# Reshaping a minibinder against a chalcone isomerase-like protein

A phenylalanine on a short loop, flanked by leucines and then lysines, distinguishes this site on the chalcone isomerase-like protein from Sinobacterium. The structures and binding effects described here all came from computation, not experiment.

Target sequence: MIKKINSILLAGLLALAAASPTWAADKLPDTLTVAGQQLSKIGDGTRKKLFLKLYKAAYYGKDSNYTSDQPMLIRLVITSGFVTSEKLNSATTDGFNKVTNDNTAAIAPEIKQLLDALSAPVNEDDTLDFAYSDQAIVVSQNGKALTTIKGKAFKDIFFSIWLGKDSIDDNLREDMLDL

Starting 77-residue minibinder: MSDEDLADPIFLPIVKNLGDPEKVLAYLRELARRYGRDRVLRLLRAMAEALEKTDDPAFGPPETKRLIEEYIEALSQ

Here is the predicted structure of the unmutated complex.
Amino acid sequence: MIKKINSILLAGLLALAAASPTWAADKLPDTLTVAGQQLSKIGDGTRKKLFLKLYKAAYYGKDSNYTSDQPMLIRLVITSGFVTSEKLNSATTDGFNKVTNDNTAAIAPEIKQLLDALSAPVNEDDTLDFAYSDQAIVVSQNGKALTTIKGKAFKDIFFSIWLGKDSIDDNLREDMLDL
Amino acid sequence: MSDEDLADPIFLPIVKNLGDPEKVLAYLRELARRYGRDRVLRLLRAMAEALEKTDDPAFGPPETKRLIEEYIEALSQ
Repeated sequence: MIKKINSILLAGLLALAAASPTWAADKLPDTLTVAGQQLSKIGDGTRKKLFLKLYKAAYYGKDSNYTSDQPMLIRLVITSGFVTSEKLNSATTDGFNKVTNDNTAAIAPEIKQLLDALSAPVNEDDTLDFAYSDQAIVVSQNGKALTTIKGKAFKDIFFSIWLGKDSIDDNLREDMLDL
Repeated sequence: MSDEDLADPIFLPIVKNLGDPEKVLAYLRELARRYGRDRVLRLLRAMAEALEKTDDPAFGPPETKRLIEEYIEALSQ
């Protein structure tokens, strides 16, 4: 009896000790590579709504100037099963409406291309990457490229949803810019 | 596990099982046993208060708050 209990405890303790809850931290590394350039994480934060933590978001770049024509990346890591592709698309549309004061006509084709790519199902622990270089954004899910959307003007507006003065979440903006 | 980390495990089963409150209550009793009854009750009360302040349809139909109040009453016994 004592022998059996000791064996169970030893195996269980080893398994539990190896299962550190670092899944979100491992997906927001201190550096990432975009177009052959290593980018540093400027900052990261958590998007919260009411009592839910929806996703973590990080901004990677050369500096905090997200409107420059330098390589940069925003990563979202989904942290709640509440987040669906439909809710994410609706929130993204609302973000565009907010930062443009509902004046989206000039970038409507780019928005459609983005939302079509984001129609793929999302699950908890999925990553979404918006990598800017060479005047285009590569949209990726879990490292798989979904589409490439051209235009620095579009990137500046899109990234302003998180990083601009009319961002969807001022606390998240401050965290992503390390303010 | 922080209170914020318990929000998803509490809220998602509720909104996904609005038609099966007995199943949800059994699950909430197990969470209460594992993480503390007073803690689960505190989170449920905070959710009901937050849902009273919002009309956002993403957070479920109006009966979601009513069911949470019923779960609070049941767990308080």

Each variant was compared with its parent, the best design up to that point. All replacements were in the binder.

## Glutamate in place of Asp8

Asp8, on the first helix, hydrogen-bonded to the target's Ser80 and Gly81 backbone, near the like-charged Glu124. With glutamate, predicted binding was essentially unchanged, and the parent stayed. The longer acid kept those bonds and reached target Leu52, but the pose shifted and binder Leu51 left target Phe51, perhaps cancelling any gain.

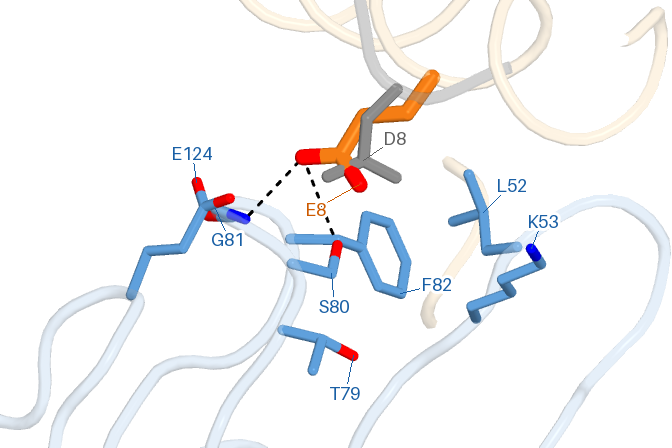
Glutamate in place of Asp8 near Ser80, Gly81 and Glu124, with the old side chain gray, the new orange and target residues blue. In every panel, a dashed line is a polar contact in that particular model; only those that persist from model to model count as bonds in the text.

## Histidine in place of Leu12, methionine in place of Ala50

Leu12 lay against the target's Gly81 and Phe82, and Ala50 against its Phe51. Predicted binding was much weaker, with no reliable pose. A polar ring on a hydrophobic patch, crowding by methionine, or both could have been responsible.

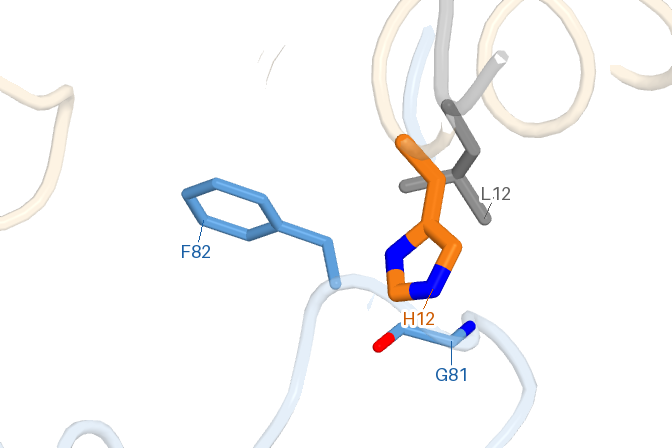
Histidine in place of Leu12, beside target Gly81 and Phe82.

## Methionine in place of Thr54

Thr54, in a binder loop, touched the target's Leu50. Methionine made predicted binding far weaker and left the pose uncertain. The loop may need threonine's compact shape or its hydroxyl.

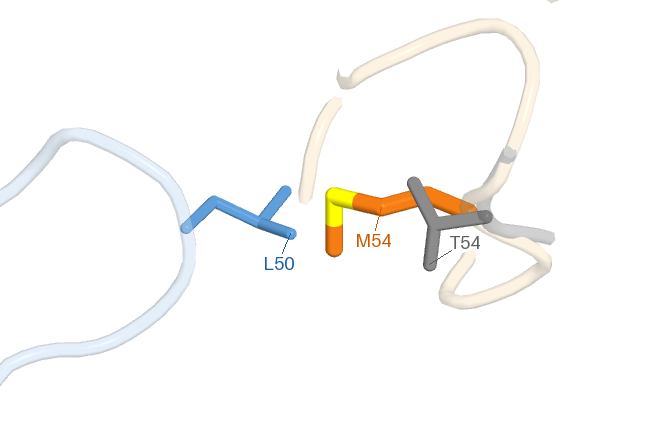
Methionine in place of Thr54 by target Leu50, overlaid on the parent's pose.

## Leucine in place of Val15

Val15, on the first helix, made no consistent target contact. Predicted binding was stronger with leucine, which was carried forward. The pose adjusted and Leu15 met the target's Phe82, its extra reach probably extending the hydrophobic cover of that ring.

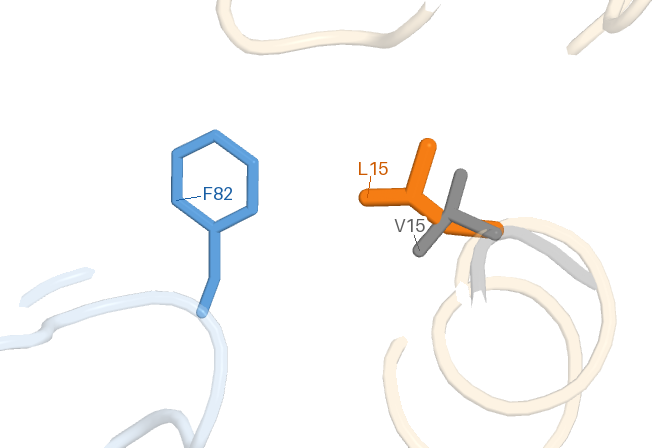
Leucine in place of Val15, beside target Phe82.

## Lysine in place of Glu4

Glu4 formed salt bridges with the target's Lys48 and Lys53. Reversing its charge gave much weaker predicted binding. No dependable pose emerged, presumably because attraction to those lysines had become repulsion.

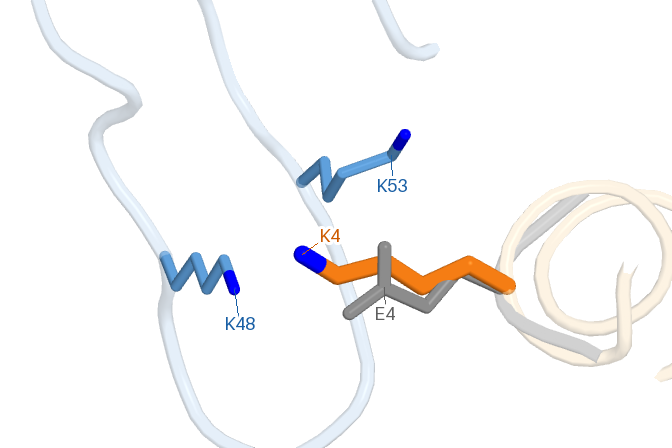
Lysine in place of Glu4 near target Lys48 and Lys53, overlaid on the parent's pose.

## Glutamate in place of Ala46

Ala46, on the third helix, had no lasting contact with the target. This variant had stronger predicted binding and became the parent. Glu46 made no steady contact either, so the interface offered no direct explanation, though distant attraction to the lysine-rich site was conceivable.

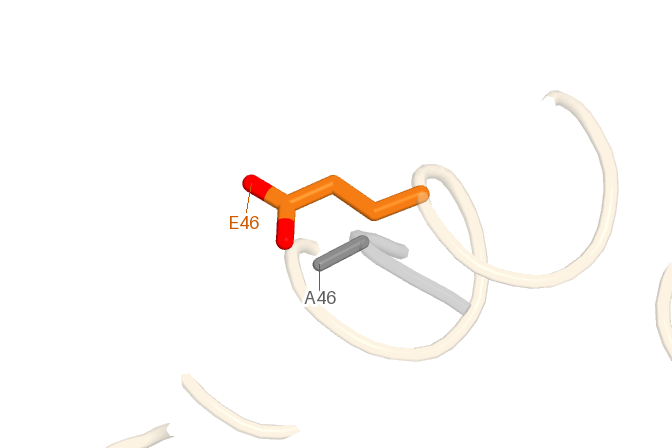
Glutamate in place of Ala46, with no target residue close enough to show.

## Glutamate in place of Asp8, with Leu15 and Glu46 present

In this parent, Asp8 touched and hydrogen-bonded to the target's Ser80. Predicted binding came out weaker with glutamate. Glu8 added contact with target Leu52 and a bond to the Gly81 backbone, but binder Leu51 and Phe59 both lost target Phe51. That lost packing may have outweighed the additions.

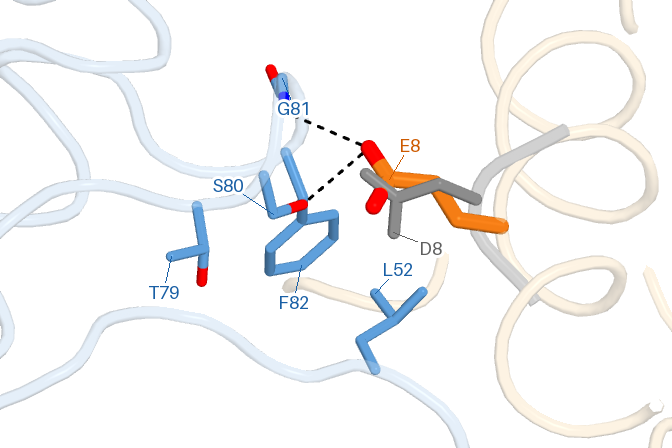
Glutamate in place of Asp8, among target Leu52, Ser80, Gly81 and Phe82.

## Glutamate in place of Asp8, asparagine in place of Leu67

Asp8 still engaged the target's Ser80, while Leu67, on the fourth helix, had no regular partner there. Together the replacements gave stronger predicted binding, and both were kept. Glu8 bonded to target Ser80 and Gly81, binder Glu4 gained a salt bridge to Lys53, and binder Phe11 and Ala58 picked up Phe82.

Asn67 made no steady target contact. Since Glu8 alone had weakened predicted binding in the same parent, asparagine apparently helped indirectly, although it was never tested by itself.

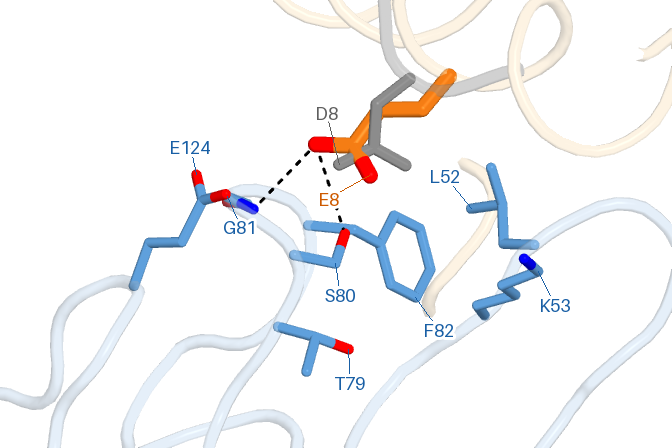
Glutamate in place of Asp8, near target Ser80, Gly81 and Glu124.

## Glutamine in place of Met47

Met47, on the third helix, rested against the target's Phe51. Far weaker predicted binding followed. Gln47 still touched the ring, but binder Asp5 lost its salt bridge to target Lys53, and binder Glu8 traded the Gly81 backbone for that of Lys53. A polar amide was probably a poor substitute for methionine's thioether against an aromatic ring.

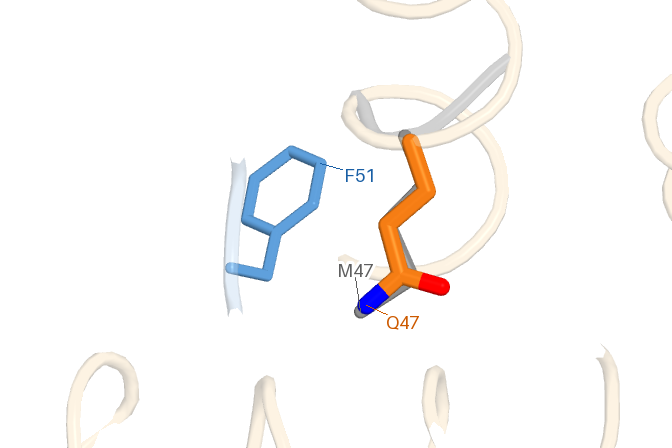
Glutamine in place of Met47 at target Phe51, with the parent overlaid on the new pose.

## Isoleucine in place of Leu43, glutamine in place of Met47

Leu43 had no steady target contact, whereas Met47 met the target's Phe51. The pair made predicted binding much weaker. Gln47 stayed on the ring, but the pose moved and binder Glu4 and Asp5 lost their bridges to target Lys53. Glutamine alone could account for the decline, leaving isoleucine's effect unknown.

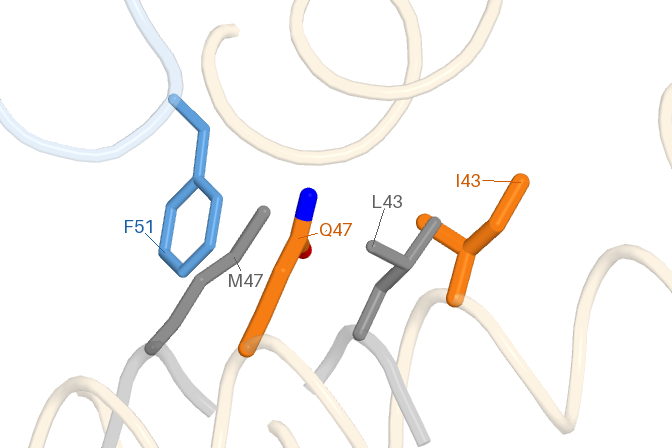
Isoleucine and glutamine in place of Leu43 and Met47, with target Phe51.

## Phenylalanine in place of Tyr27, glutamine in place of Met47

Tyr27, on the second helix, lay outside the interface, while Met47 contacted the target's Phe51. Predicted binding was far weaker, and the binder could not be placed reliably. Glutamine was again the likely cause, and any cost of removing tyrosine's hydroxyl could not be separated out.

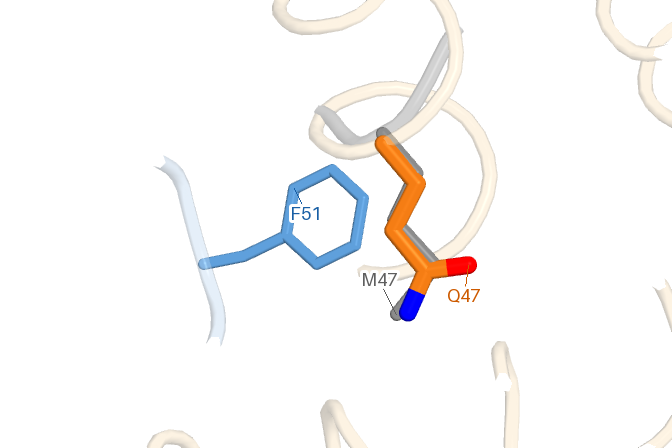
Glutamine in place of Met47 by target Phe51, overlaid on the parent's pose.

## Aspartate in place of Gly19

Gly19 sat in a loop without consistent target contact. Aspartate left predicted binding about level, and the parent was retained. Asp19 found no steady partner, suggesting that extra negative charge was not useful everywhere.

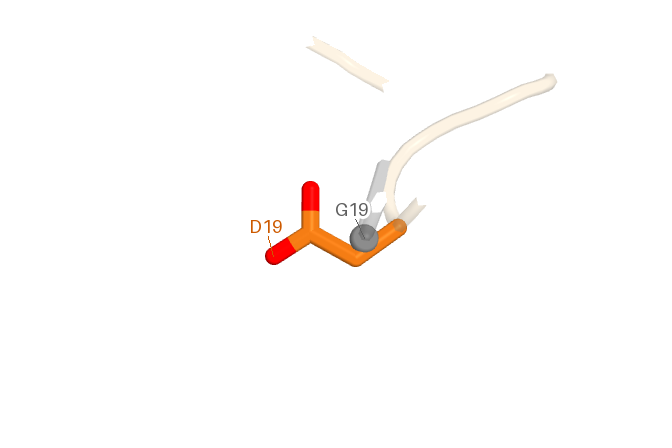
Aspartate in place of Gly19, with no target residue in range.

## Methionine in place of Lys16, glutamine in place of Met47

Lys16 only grazed the target's Gly81, and Met47 lay on its Phe51. The result was much weaker predicted binding. Met16 reached target Phe82, but the pose shifted and both salt bridges to target Lys53 disappeared. Whatever the new contact offered, it apparently could not offset Gln47.

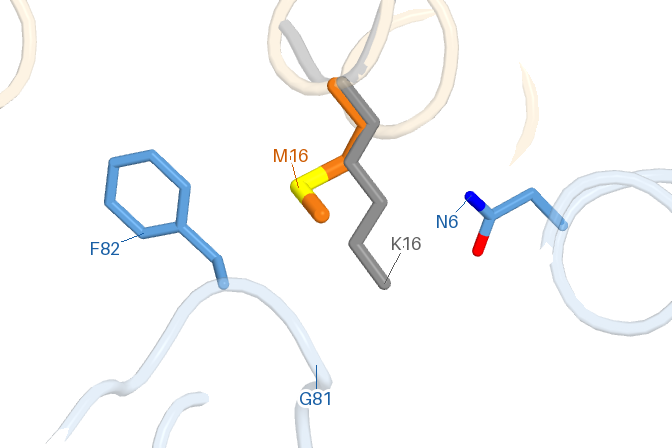
Methionine in place of Lys16 near target Gly81 and Phe82, with the parent overlaid on the new pose.

## Valine in place of Phe11

Phe11, on the first helix, contacted the target's Phe51, Leu52 and Phe82. With valine, predicted binding became far weaker and no convincing pose remained. Valine was probably too short to bridge the two target loops.

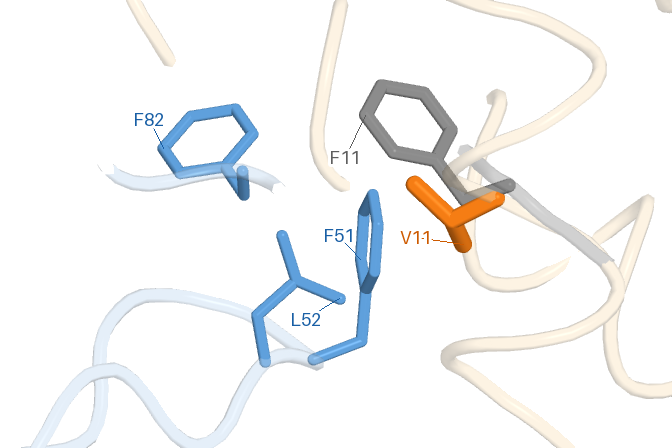
Valine in place of Phe11 among target Phe51, Leu52 and Phe82, overlaid on the parent's pose.

## Phenylalanine in place of Pro13

Pro13, within the first helix, made no regular target contact. This replacement produced much weaker predicted binding. Phe13 found no steady partner, while binder Ala7 and Leu51 lost target Phe51 and binder Glu4 lost its bridge to Lys48. Proline may have shaped the helix so that its interface side chains lined up.

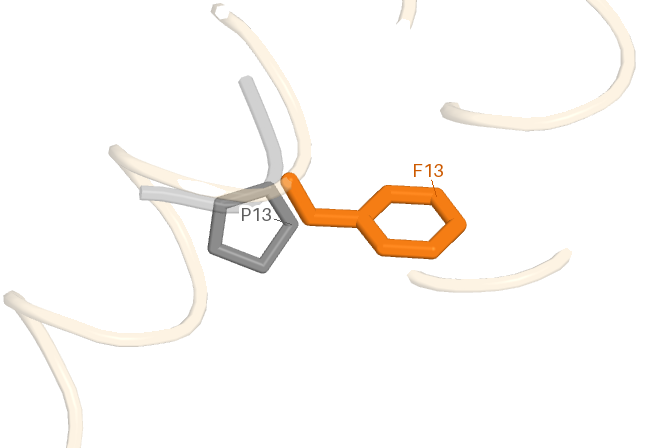
Phenylalanine in place of Pro13, with no target residue near enough to draw.

## Asparagine in place of Glu4, arginine in place of Glu8

Glu4 paired with the target's Lys48 and Lys53, and Glu8 bonded to its Ser80 and Gly81. Predicted binding was far weaker, without a trustworthy pose. Arginine might have complemented target Glu124, but it lacks the carboxylate's hydrogen-bond acceptors, and asparagine cannot form salt bridges. Either loss could have mattered.

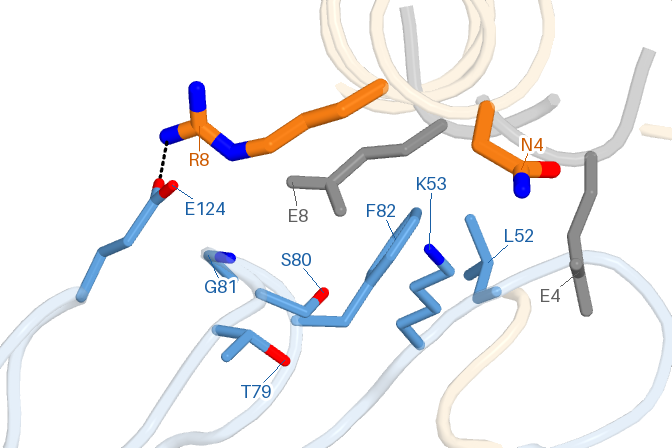
Asparagine and arginine in place of Glu4 and Glu8, with target Lys53, Ser80, Gly81 and Glu124.

## Tyrosine in place of Phe11, isoleucine in place of Thr54

Phe11 spanned the target's Phe51, Leu52 and Phe82, and Thr54 touched its Leu50. Here predicted binding was much weaker. In a shifted pose, Ile54 kept target Leu50, but Tyr11 exchanged Phe82 for Leu50 and binder Glu8 lost target Ser80. Adding a hydroxyl to the hydrophobic cluster or removing one from the loop might each have hurt.

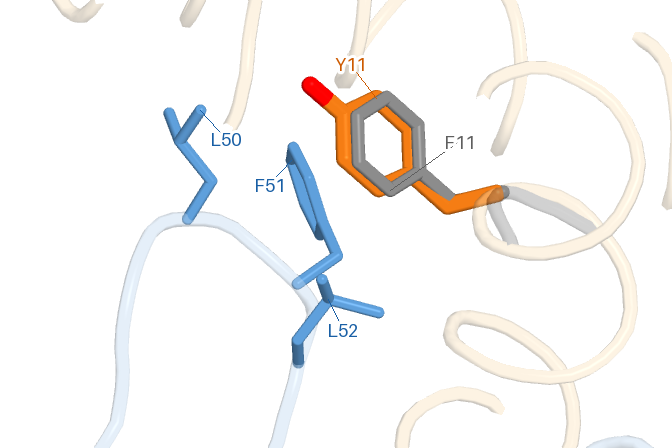
Tyrosine in place of Phe11 by target Leu50, Phe51 and Leu52, with the parent overlaid on the new pose.

## What the predictions favored

The best design carried Glu8, Leu15, Glu46 and Asn67. Its modelled interface was confident, and its predicted binding was far stronger than that of the starting design.

Final sequence: MSDEDLAEPIFLPILKNLGDPEKVLAYLRELARRYGRDRVLRLLREMAEALEKTDDPAFGPPETKRNIEEYIEALSQ

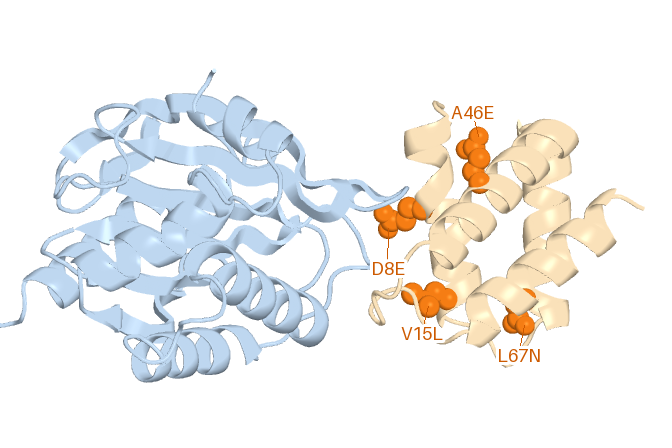
The final complex, with the target pale blue, the binder pale orange and the replaced side chains as orange spheres.

The predictions favored hydrophobic cover for the target's Phe51 and Phe82. Binder Phe11 and Phe59 touched both rings, Ala7, Met47, Ala50 and Leu51 surrounded Phe51, and Leu12, Leu15 and Ala58 met Phe82. Around this core, acids at binder positions 4, 5 and 56 paired with target Lys48, Lys53 and Lys49. An acid at position 8 suited target Ser80, with glutamate preferred only alongside Asn67. Glu46 helped without steady contact.

The predictions argued against positive charge at binder position 4, a small side chain at 11, a polar amide at 47, a long side chain at 54, and trading Pro13 for a bulky aromatic.